Interviewer: The target is an RNA polymerase sigma factor from a Saprospiraceae bacterium.
Target sequence: MNERIVTDEQIMMQVKDGGLRQLALLFERYQVPIYRYFLQTLQDQTLSEDLTQNVFERIIKYRHSFRDDSIFKHWIFSIARNVRHDHYRSNQFTVPWEGQENEERAYSAEEQLVHVEDNGKLHRALNQLDPEYREVLILTRFEDMKYKEVAKIMGCTEGTIKSKVHRAIQKLKHLYLKEEAYENLG
Starting binder sequence: SEIDELLDALIKIIEEVERTKPPKKTKKAIKKVIEKSLAILEEHEDDNSSELRVLKIIVRVFLP

Co-folded model of the target and the binder:
Amino acid sequence: MNERIVTDEQIMMQVKDGGLRQLALLFERYQVPIYRYFLQTLQDQTLSEDLTQNVFERIIKYRHSFRDDSIFKHWIFSIARNVRHDHYRSNQFTVPWEGQENEERAYSAEEQLVHVEDNGKLHRALNQLDPEYREVLILTRFEDMKYKEVAKIMGCTEGTIKSKVHRAIQKLKHLYLKEEAYENLG
Amino acid sequence: SEIDELLDALIKIIEEVERTKPPKKTKKAIKKVIEKSLAILEEHEDDNSSELRVLKIIVRVFLP
């Protein structure tokens, strides 16, 4: 038997049937991508850890809502988006784009793993994007989701996602070149 | 292994608690036993990360 063939969907079907221990496999696969999604959209390490745990709590609570014709990656990121939105509604709209947090360096290698790309300028430019544009780039480029899937998650049309990605890339290029000019002056 | 069997047994006990919905007093007693078992598992494991972390989440959901 080939171990590499066990899909997320097959594991989730076992979790639905009372095999809650099998959730550890999905946790291993998704805890980092989900934490990264929150960190990149909220820029708050402690909150991102809390919301990541909340996502897995919801998977357990709502496990029977997962349909056998669904894509697990699509479902878990829909949950993550809902968790983020519920947090905003509870704590108003004071989550800042930049000023509430600098990324605290208290966290160790795990946080560094999330940011281990030789793209520090790119990550700083992403953090300056409006959250809506940042989210669409994270889902399409970092999580490698198709525009149709992102449209379902974000509750809009595929054409709207395509337009947002185009605008987001143009804005990102501008911000990236601005960052590069700063470093060359220093 | 014996640690894997213990983890599975604890999760099955939690699943049975959720299925039977025993009185609050009984839930509290079961929670206390599970928490002691978790403490023992934490002492013996430096790498039981995903499974132990998931067990803790399961406890939080079903035995709050």
Every structure here is modelled, and every verdict on binding comes from a computed score for the interface, not from a measurement.

Interviewer: The first variant makes two replacements on the binder's helix 3, Arg53Asn and Val54Met. What's the binding verdict?

Designer: Unfavorable: weaker predicted binding than the starting design, which stays the incumbent. Before the change, binder Arg53 lies against the target's Phe27 and hydrogen-bonds to its Gln31, while binder Val54 sits among the target's Leu23, Ala24 and Phe27. Neither new side chain is placed with confidence by the model, so those contacts can't be counted on. Asparagine is shorter and methionine more flexible, which may be why, but the pair can't be separated.

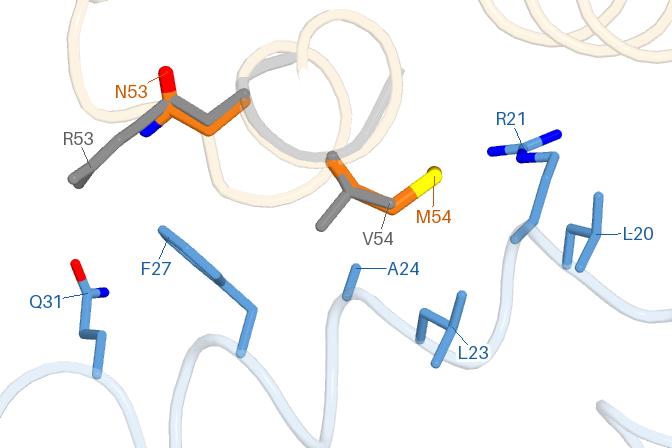
Arg53Asn and Val54Met on the binder, with the old side chains in gray, the new ones in orange, and the target's Leu20, Arg21, Leu23, Ala24, Phe27 and Gln31 in blue. Each close-up shows one of several predicted models, with close polar atoms joined by dashes; the text counts only contacts that most of the models share.

Interviewer: Now position 53 alone: Arg53Met. Good idea or bad idea for binding?

Designer: Good idea; predicted affinity rises, and this variant becomes the incumbent. Arginine's hydrogen bond to the target's Gln31 goes, but methionine still rests on the target's Phe27. Elsewhere, binder Glu18 on helix 1 gains a salt bridge with the target's Arg63. My inference is that Phe27 is served at least as well by an uncharged side chain as by a charged one.

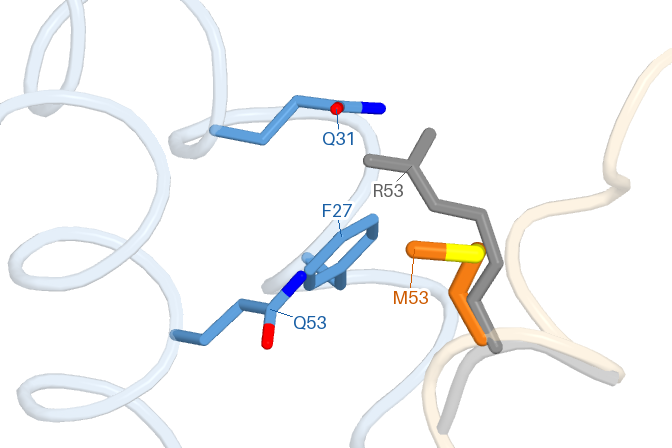
Arg53Met on the binder, near the target's Phe27, Gln31 and Gln53.

Interviewer: Next is Ser50Ile, at the start of helix 3. Verdict?

Designer: Detrimental, according to the model, so the incumbent stays. Binder Ser50 is a small polar residue touching the target's Glu28. Isoleucine keeps that contact and adds the target's Ala24, yet the neighboring binder Glu51 loses its salt bridge with the target's Arg21. The lost charge pairing probably costs more than the added greasy contact returns.

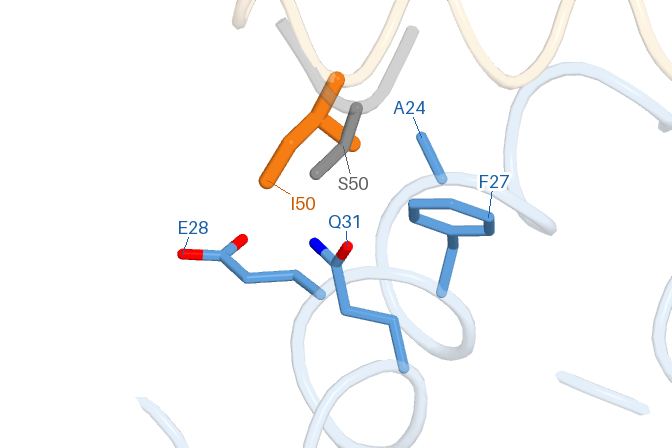
Ser50Ile on the binder, near the target's Ala24, Phe27, Glu28 and Gln31.

Interviewer: The next variant pairs Asp4Lys on helix 1 with Glu51Gln on helix 3. What's the binding verdict?

Designer: Unfavorable: weaker binding is predicted, and the incumbent is unchanged. Both original residues make salt bridges with the target's Arg21, and the backbone of Asp4 also hydrogen-bonds to it. Lys4 ends up with no lasting contact on the target, and Gln51 keeps only a faint touch on Ala24. The likely reason is charge: one replacement puts a positive group near a positive arginine, and the other removes a negative one. How much each contributes is unknown.

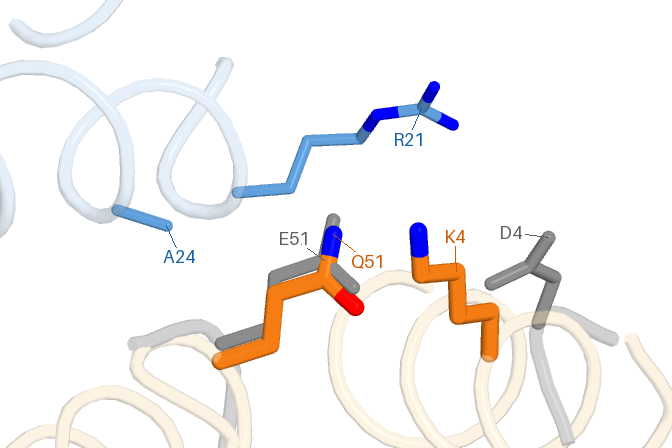
Asp4Lys and Glu51Gln on the binder, near the target's Arg21 and Ala24.

Interviewer: Two replacements on helix 3 again: Val54Ile and Ile57Leu. Good idea or bad?

Designer: Good idea, with a predicted gain in affinity, and the pair is carried forward as the new incumbent. Ile54 holds the same three target residues as valine did: Leu23, Ala24 and Phe27. At position 57, isoleucine touches the target's Phe27, Phe56, Glu57 and Ile60, whereas leucine touches Gln53 and Glu57. The Glu18 salt bridge with the target's Arg63 also drops out. On paper that is a loss of contacts, so they don't explain the gain, and neither replacement can claim it alone.

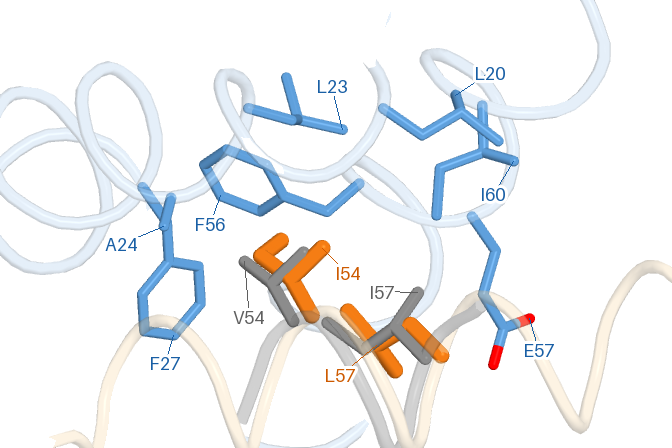
Val54Ile and Ile57Leu on the binder, near the target's Leu20, Leu23, Ala24, Phe27, Phe56, Glu57 and Ile60.

Interviewer: Arg60Tyr, further along helix 3. Verdict?

Designer: Strongly detrimental in the predictions; the incumbent stays. Binder Arg60 hydrogen-bonds to the target's Gln53 and forms a salt bridge with its Glu57. Tyrosine still lies against Glu57 but makes neither polar link. Since tyrosine carries no positive charge to pair with Glu57, losing that pairing is the probable cause of the large drop.

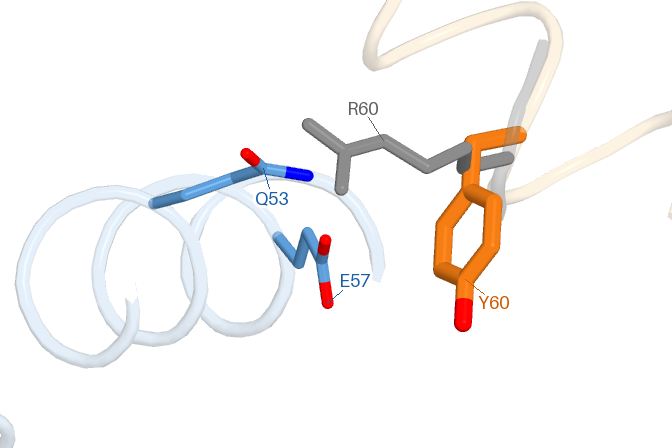
Arg60Tyr on the binder, near the target's Gln53 and Glu57.

Interviewer: And the residue next door, Val61Lys. What's the binding verdict?

Designer: Very unfavorable: much weaker binding is predicted, and the incumbent holds its place. Binder Val61 nestles against the target's Glu57, Ile60 and Lys61. The model can't settle on a position for the lysine. A charged side chain is a poor substitute for valine beside Ile60, and it would probably be repelled by the target's own Lys61.

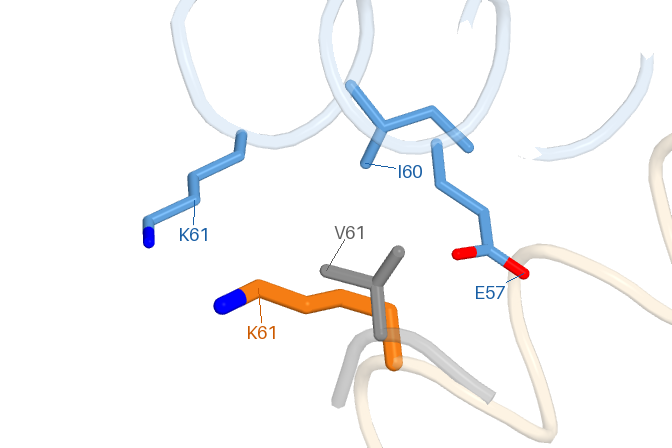
Val61Lys on the binder, near the target's Glu57, Ile60 and Lys61.

Interviewer: Over to helix 1, with Ile11Phe. Good idea or bad idea?

Designer: Good idea; affinity is predicted to rise, and this variant is the new incumbent. Isoleucine touches only the target's Arg21, while phenylalanine reaches both Leu20 and Arg21. The Glu18 salt bridge with the target's Arg63 returns, and binder Phe62 now touches Arg63 too, though the backbone hydrogen bond from Asp4 to Arg21 is lost. The added nonpolar contact with Leu20 is a reasonable explanation, but these other shifts may also matter.

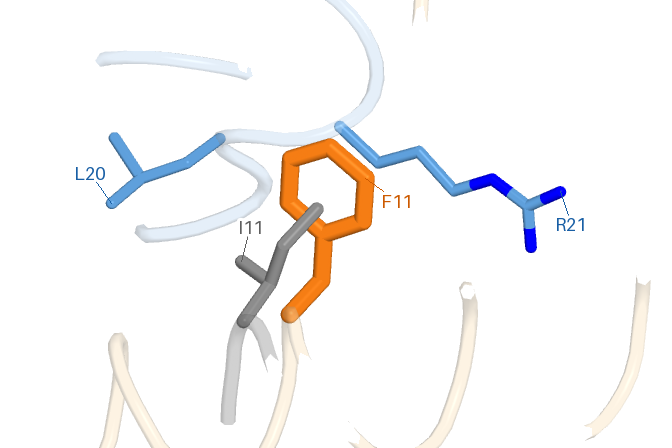
Ile11Phe on the binder, near the target's Leu20 and Arg21.

Interviewer: Phe62Val, near the end of helix 3. Verdict?

Designer: Neutral, as far as the model can tell, so the incumbent stays. Phenylalanine lies across the target's Leu20, Ile60 and Arg63; the smaller valine has no lasting contact with any of them. Losing all that at no predicted cost suggests that Phe62 contributes little, despite its many neighbors.

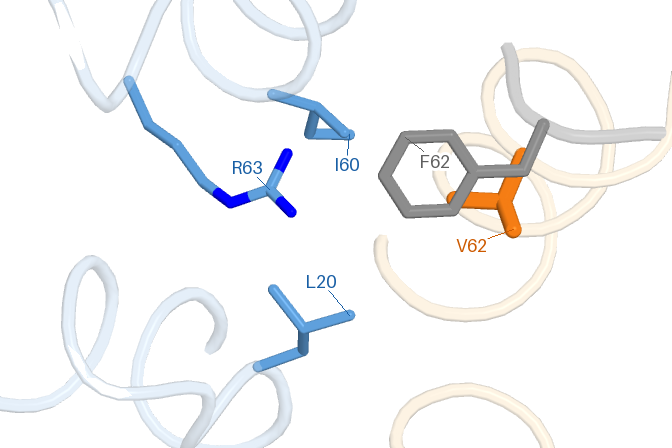
Phe62Val on the binder, near the target's Leu20, Ile60 and Arg63.

Interviewer: A pair next: Asn48Asp in the loop before helix 3, and Met53Gln on the helix. What's the binding verdict?

Designer: Indifferent: no real change in predicted binding, and the incumbent is kept. Position 48 has no steady contact with the target before or after. Gln53 rests on the target's Phe27, just as methionine did. That shared contact may be why the polar side chain is tolerated, though a small gain and a small loss could also be canceling out.

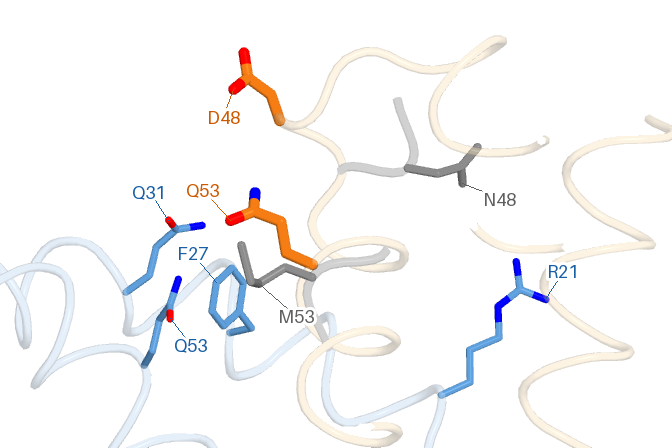
Asn48Asp and Met53Gln on the binder, near the target's Arg21, Phe27, Gln31 and Gln53.

Interviewer: Back to position 61, this time with Val61Phe. Good idea or bad idea?

Designer: Bad idea; predicted binding drops, and the incumbent remains. Phenylalanine keeps the target's Ile60 and Lys61 but loses Glu57. Binder Phe62 also lets go of the target's Arg63, while Met53 picks up Gln53. The new side chain is nonpolar like valine, so its size is the likelier problem.

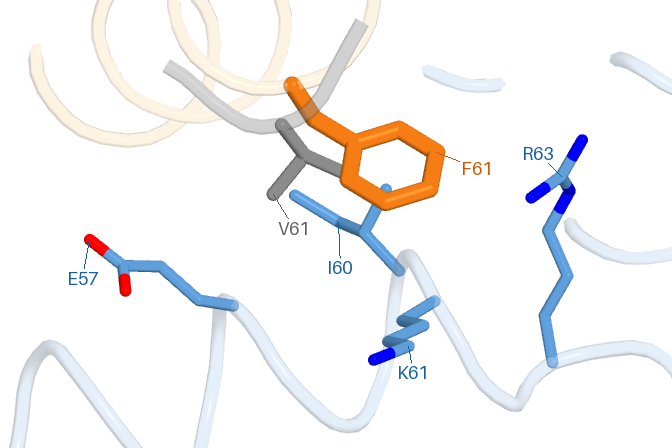
Val61Phe on the binder, near the target's Glu57, Ile60, Lys61 and Arg63.

Interviewer: Glu18Asp, on helix 1. Verdict?

Designer: Neutral, by prediction, with no change of incumbent. Glutamate makes a salt bridge with the target's Arg63, and so does aspartate, although it is one carbon shorter. Keeping the negative charge seems to be enough here.

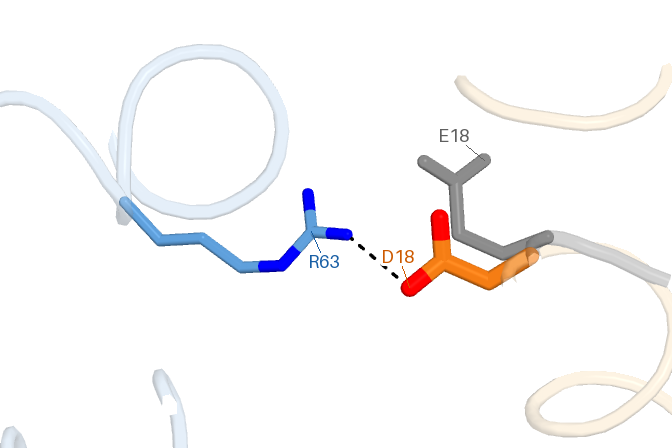
Glu18Asp on the binder, near the target's Arg63.

Interviewer: The loop again, now by itself: Asn48Gln. What's the binding verdict?

Designer: Indifferent: predicted binding is essentially unchanged, and the incumbent stays. Neither asparagine nor glutamine has a steady contact with the target. With nothing there to gain or lose, a flat result is what one would expect.

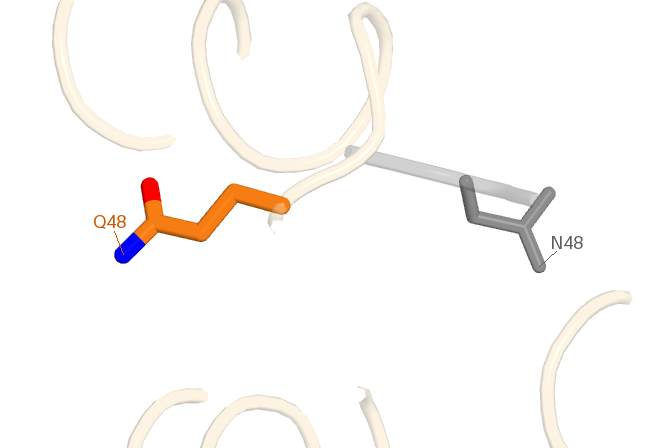
Asn48Gln on the binder, with the old binder laid onto the new pose and no target residue close enough to be drawn.

Interviewer: Asp8Glu, on helix 1. Good idea or bad idea for binding?

Designer: Neither, really; the model has binding holding steady, and the incumbent is retained. Aspartate forms a salt bridge with the target's Arg21, and the longer glutamate forms it too. As at position 18, the charge appears to matter more than the length.

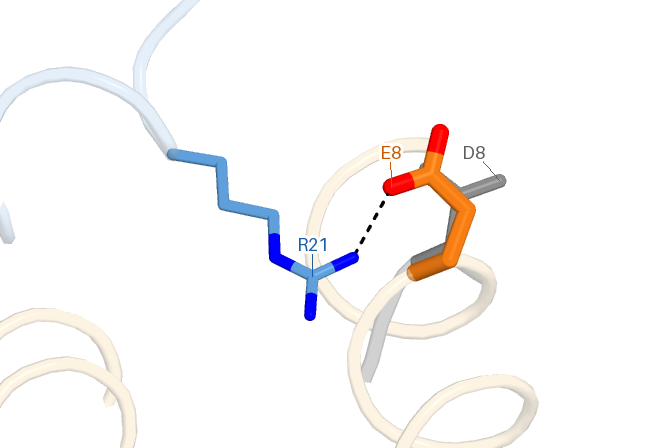
Asp8Glu on the binder, near the target's Arg21.

Interviewer: Another pair on helix 3: Glu51Asp with Phe62Arg. Verdict?

Designer: Neutral in the predictions, and the incumbent stays. Asp51 keeps the salt bridge with the target's Arg21 but loses the packing against Arg21 and Ala24. Arg62 touches only the target's Ile60 and sits close to Arg63, a like charge. The backbone hydrogen bond from Asp4 to Arg21 comes back, which may offset some of this, but the pair hides any individual effects.

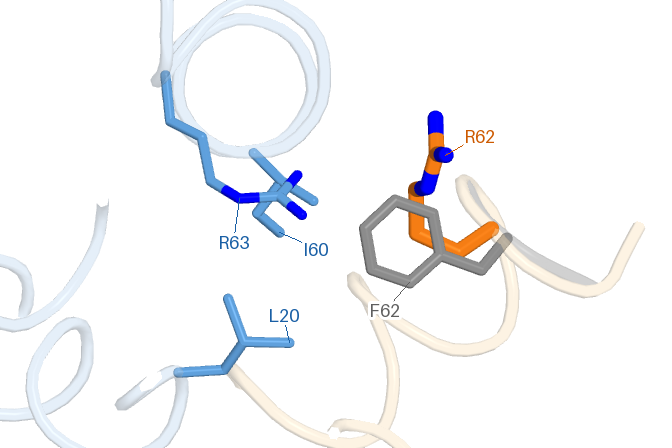
Phe62Arg on the binder, near the target's Leu20, Ile60 and Arg63.

Interviewer: Then the opposite charge at that position, Phe62Glu. What's the binding verdict?

Designer: Indifferent: no real change is predicted, so the incumbent is unchanged. Glutamate gives up phenylalanine's contacts with the target's Leu20 and Ile60 and makes a salt bridge with Arg63 instead. The new charge pairing plausibly makes up for the lost nonpolar contact.

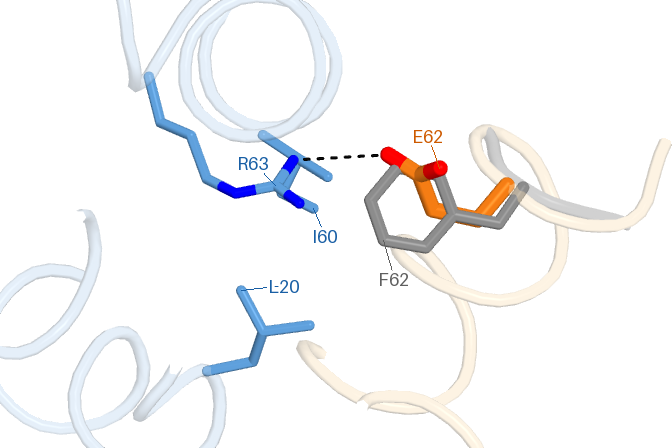
Phe62Glu on the binder, near the target's Leu20, Ile60 and Arg63.

Interviewer: And Phe11Leu, on helix 1. Good idea or bad?

Designer: Neither; predicted affinity holds steady, and the incumbent stays. Leucine touches the target's Leu20 and Arg21, as phenylalanine does, so an aromatic ring doesn't seem essential. Around it, binder Leu7 gains Arg21, Met53 gains Gln53, and Asp4 regains its backbone hydrogen bond to Arg21. Against that, binder Glu15 loses its contacts with the target's Gly18 and Leu20, including a hydrogen bond to Leu20's backbone.

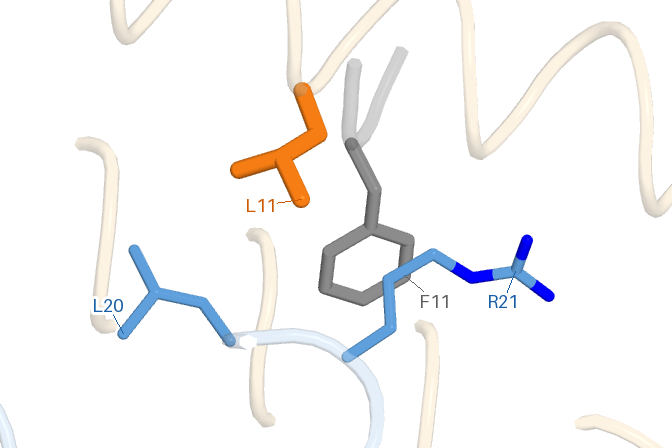
Phe11Leu on the binder, near the target's Leu20 and Arg21.

Interviewer: Where does that leave the best design?

Designer: It is the starting design plus Ile11Phe, Arg53Met, Val54Ile and Ile57Leu, and it is predicted to bind far better than the start.
Best design sequence: SEIDELLDALFKIIEEVERTKPPKKTKKAIKKVIEKSLAILEEHEDDNSSELMILKLIVRVFLP

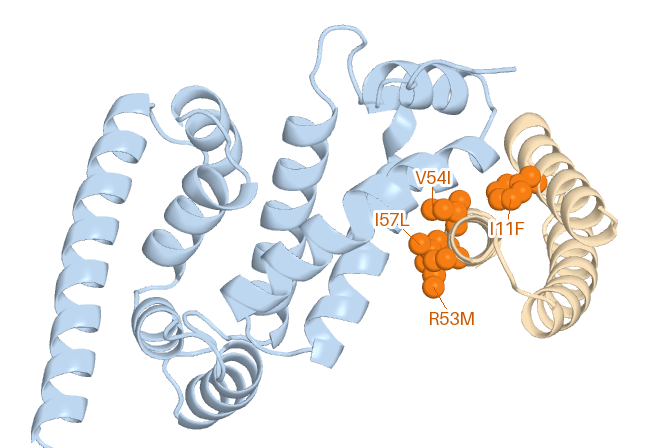
The whole final complex, with the target in pale blue, the binder in pale orange, and the side chains that differ from the start as orange spheres.

Interviewer: So what does this target want from a binder?

Designer: The predictions favor acidic side chains around the target's Arg21, at binder positions 4, 8 and 51. Aspartate and glutamate look interchangeable at 8; removing the acids at 4 and 51 together is costly, though their shares are unknown. Position 18 also suits either acid, facing Arg63.

Position 60 wants arginine, paired with the target's Glu57 and Gln53. Beside it, position 61 wants a compact nonpolar residue such as valine: lysine is much worse there, and phenylalanine is worse too.

Position 11 favors a nonpolar side chain that reaches Leu20 as well as Arg21, either phenylalanine or leucine. Position 53 favors methionine over arginine against Phe27, and glutamine appears acceptable, though it was tried only alongside a loop change. Isoleucine at 54 and leucine at 57 do well together, but which one helps is open.

Keep position 50 small and polar, since isoleucine there coincides with the loss of Glu51's salt bridge. Positions 48 and 62 tolerate every replacement tried, so they are places to adjust other properties rather than to seek affinity. Above all, avoid placing positive charge beside the target's Arg21 or Lys61, and avoid giving up the arginine that answers Glu57.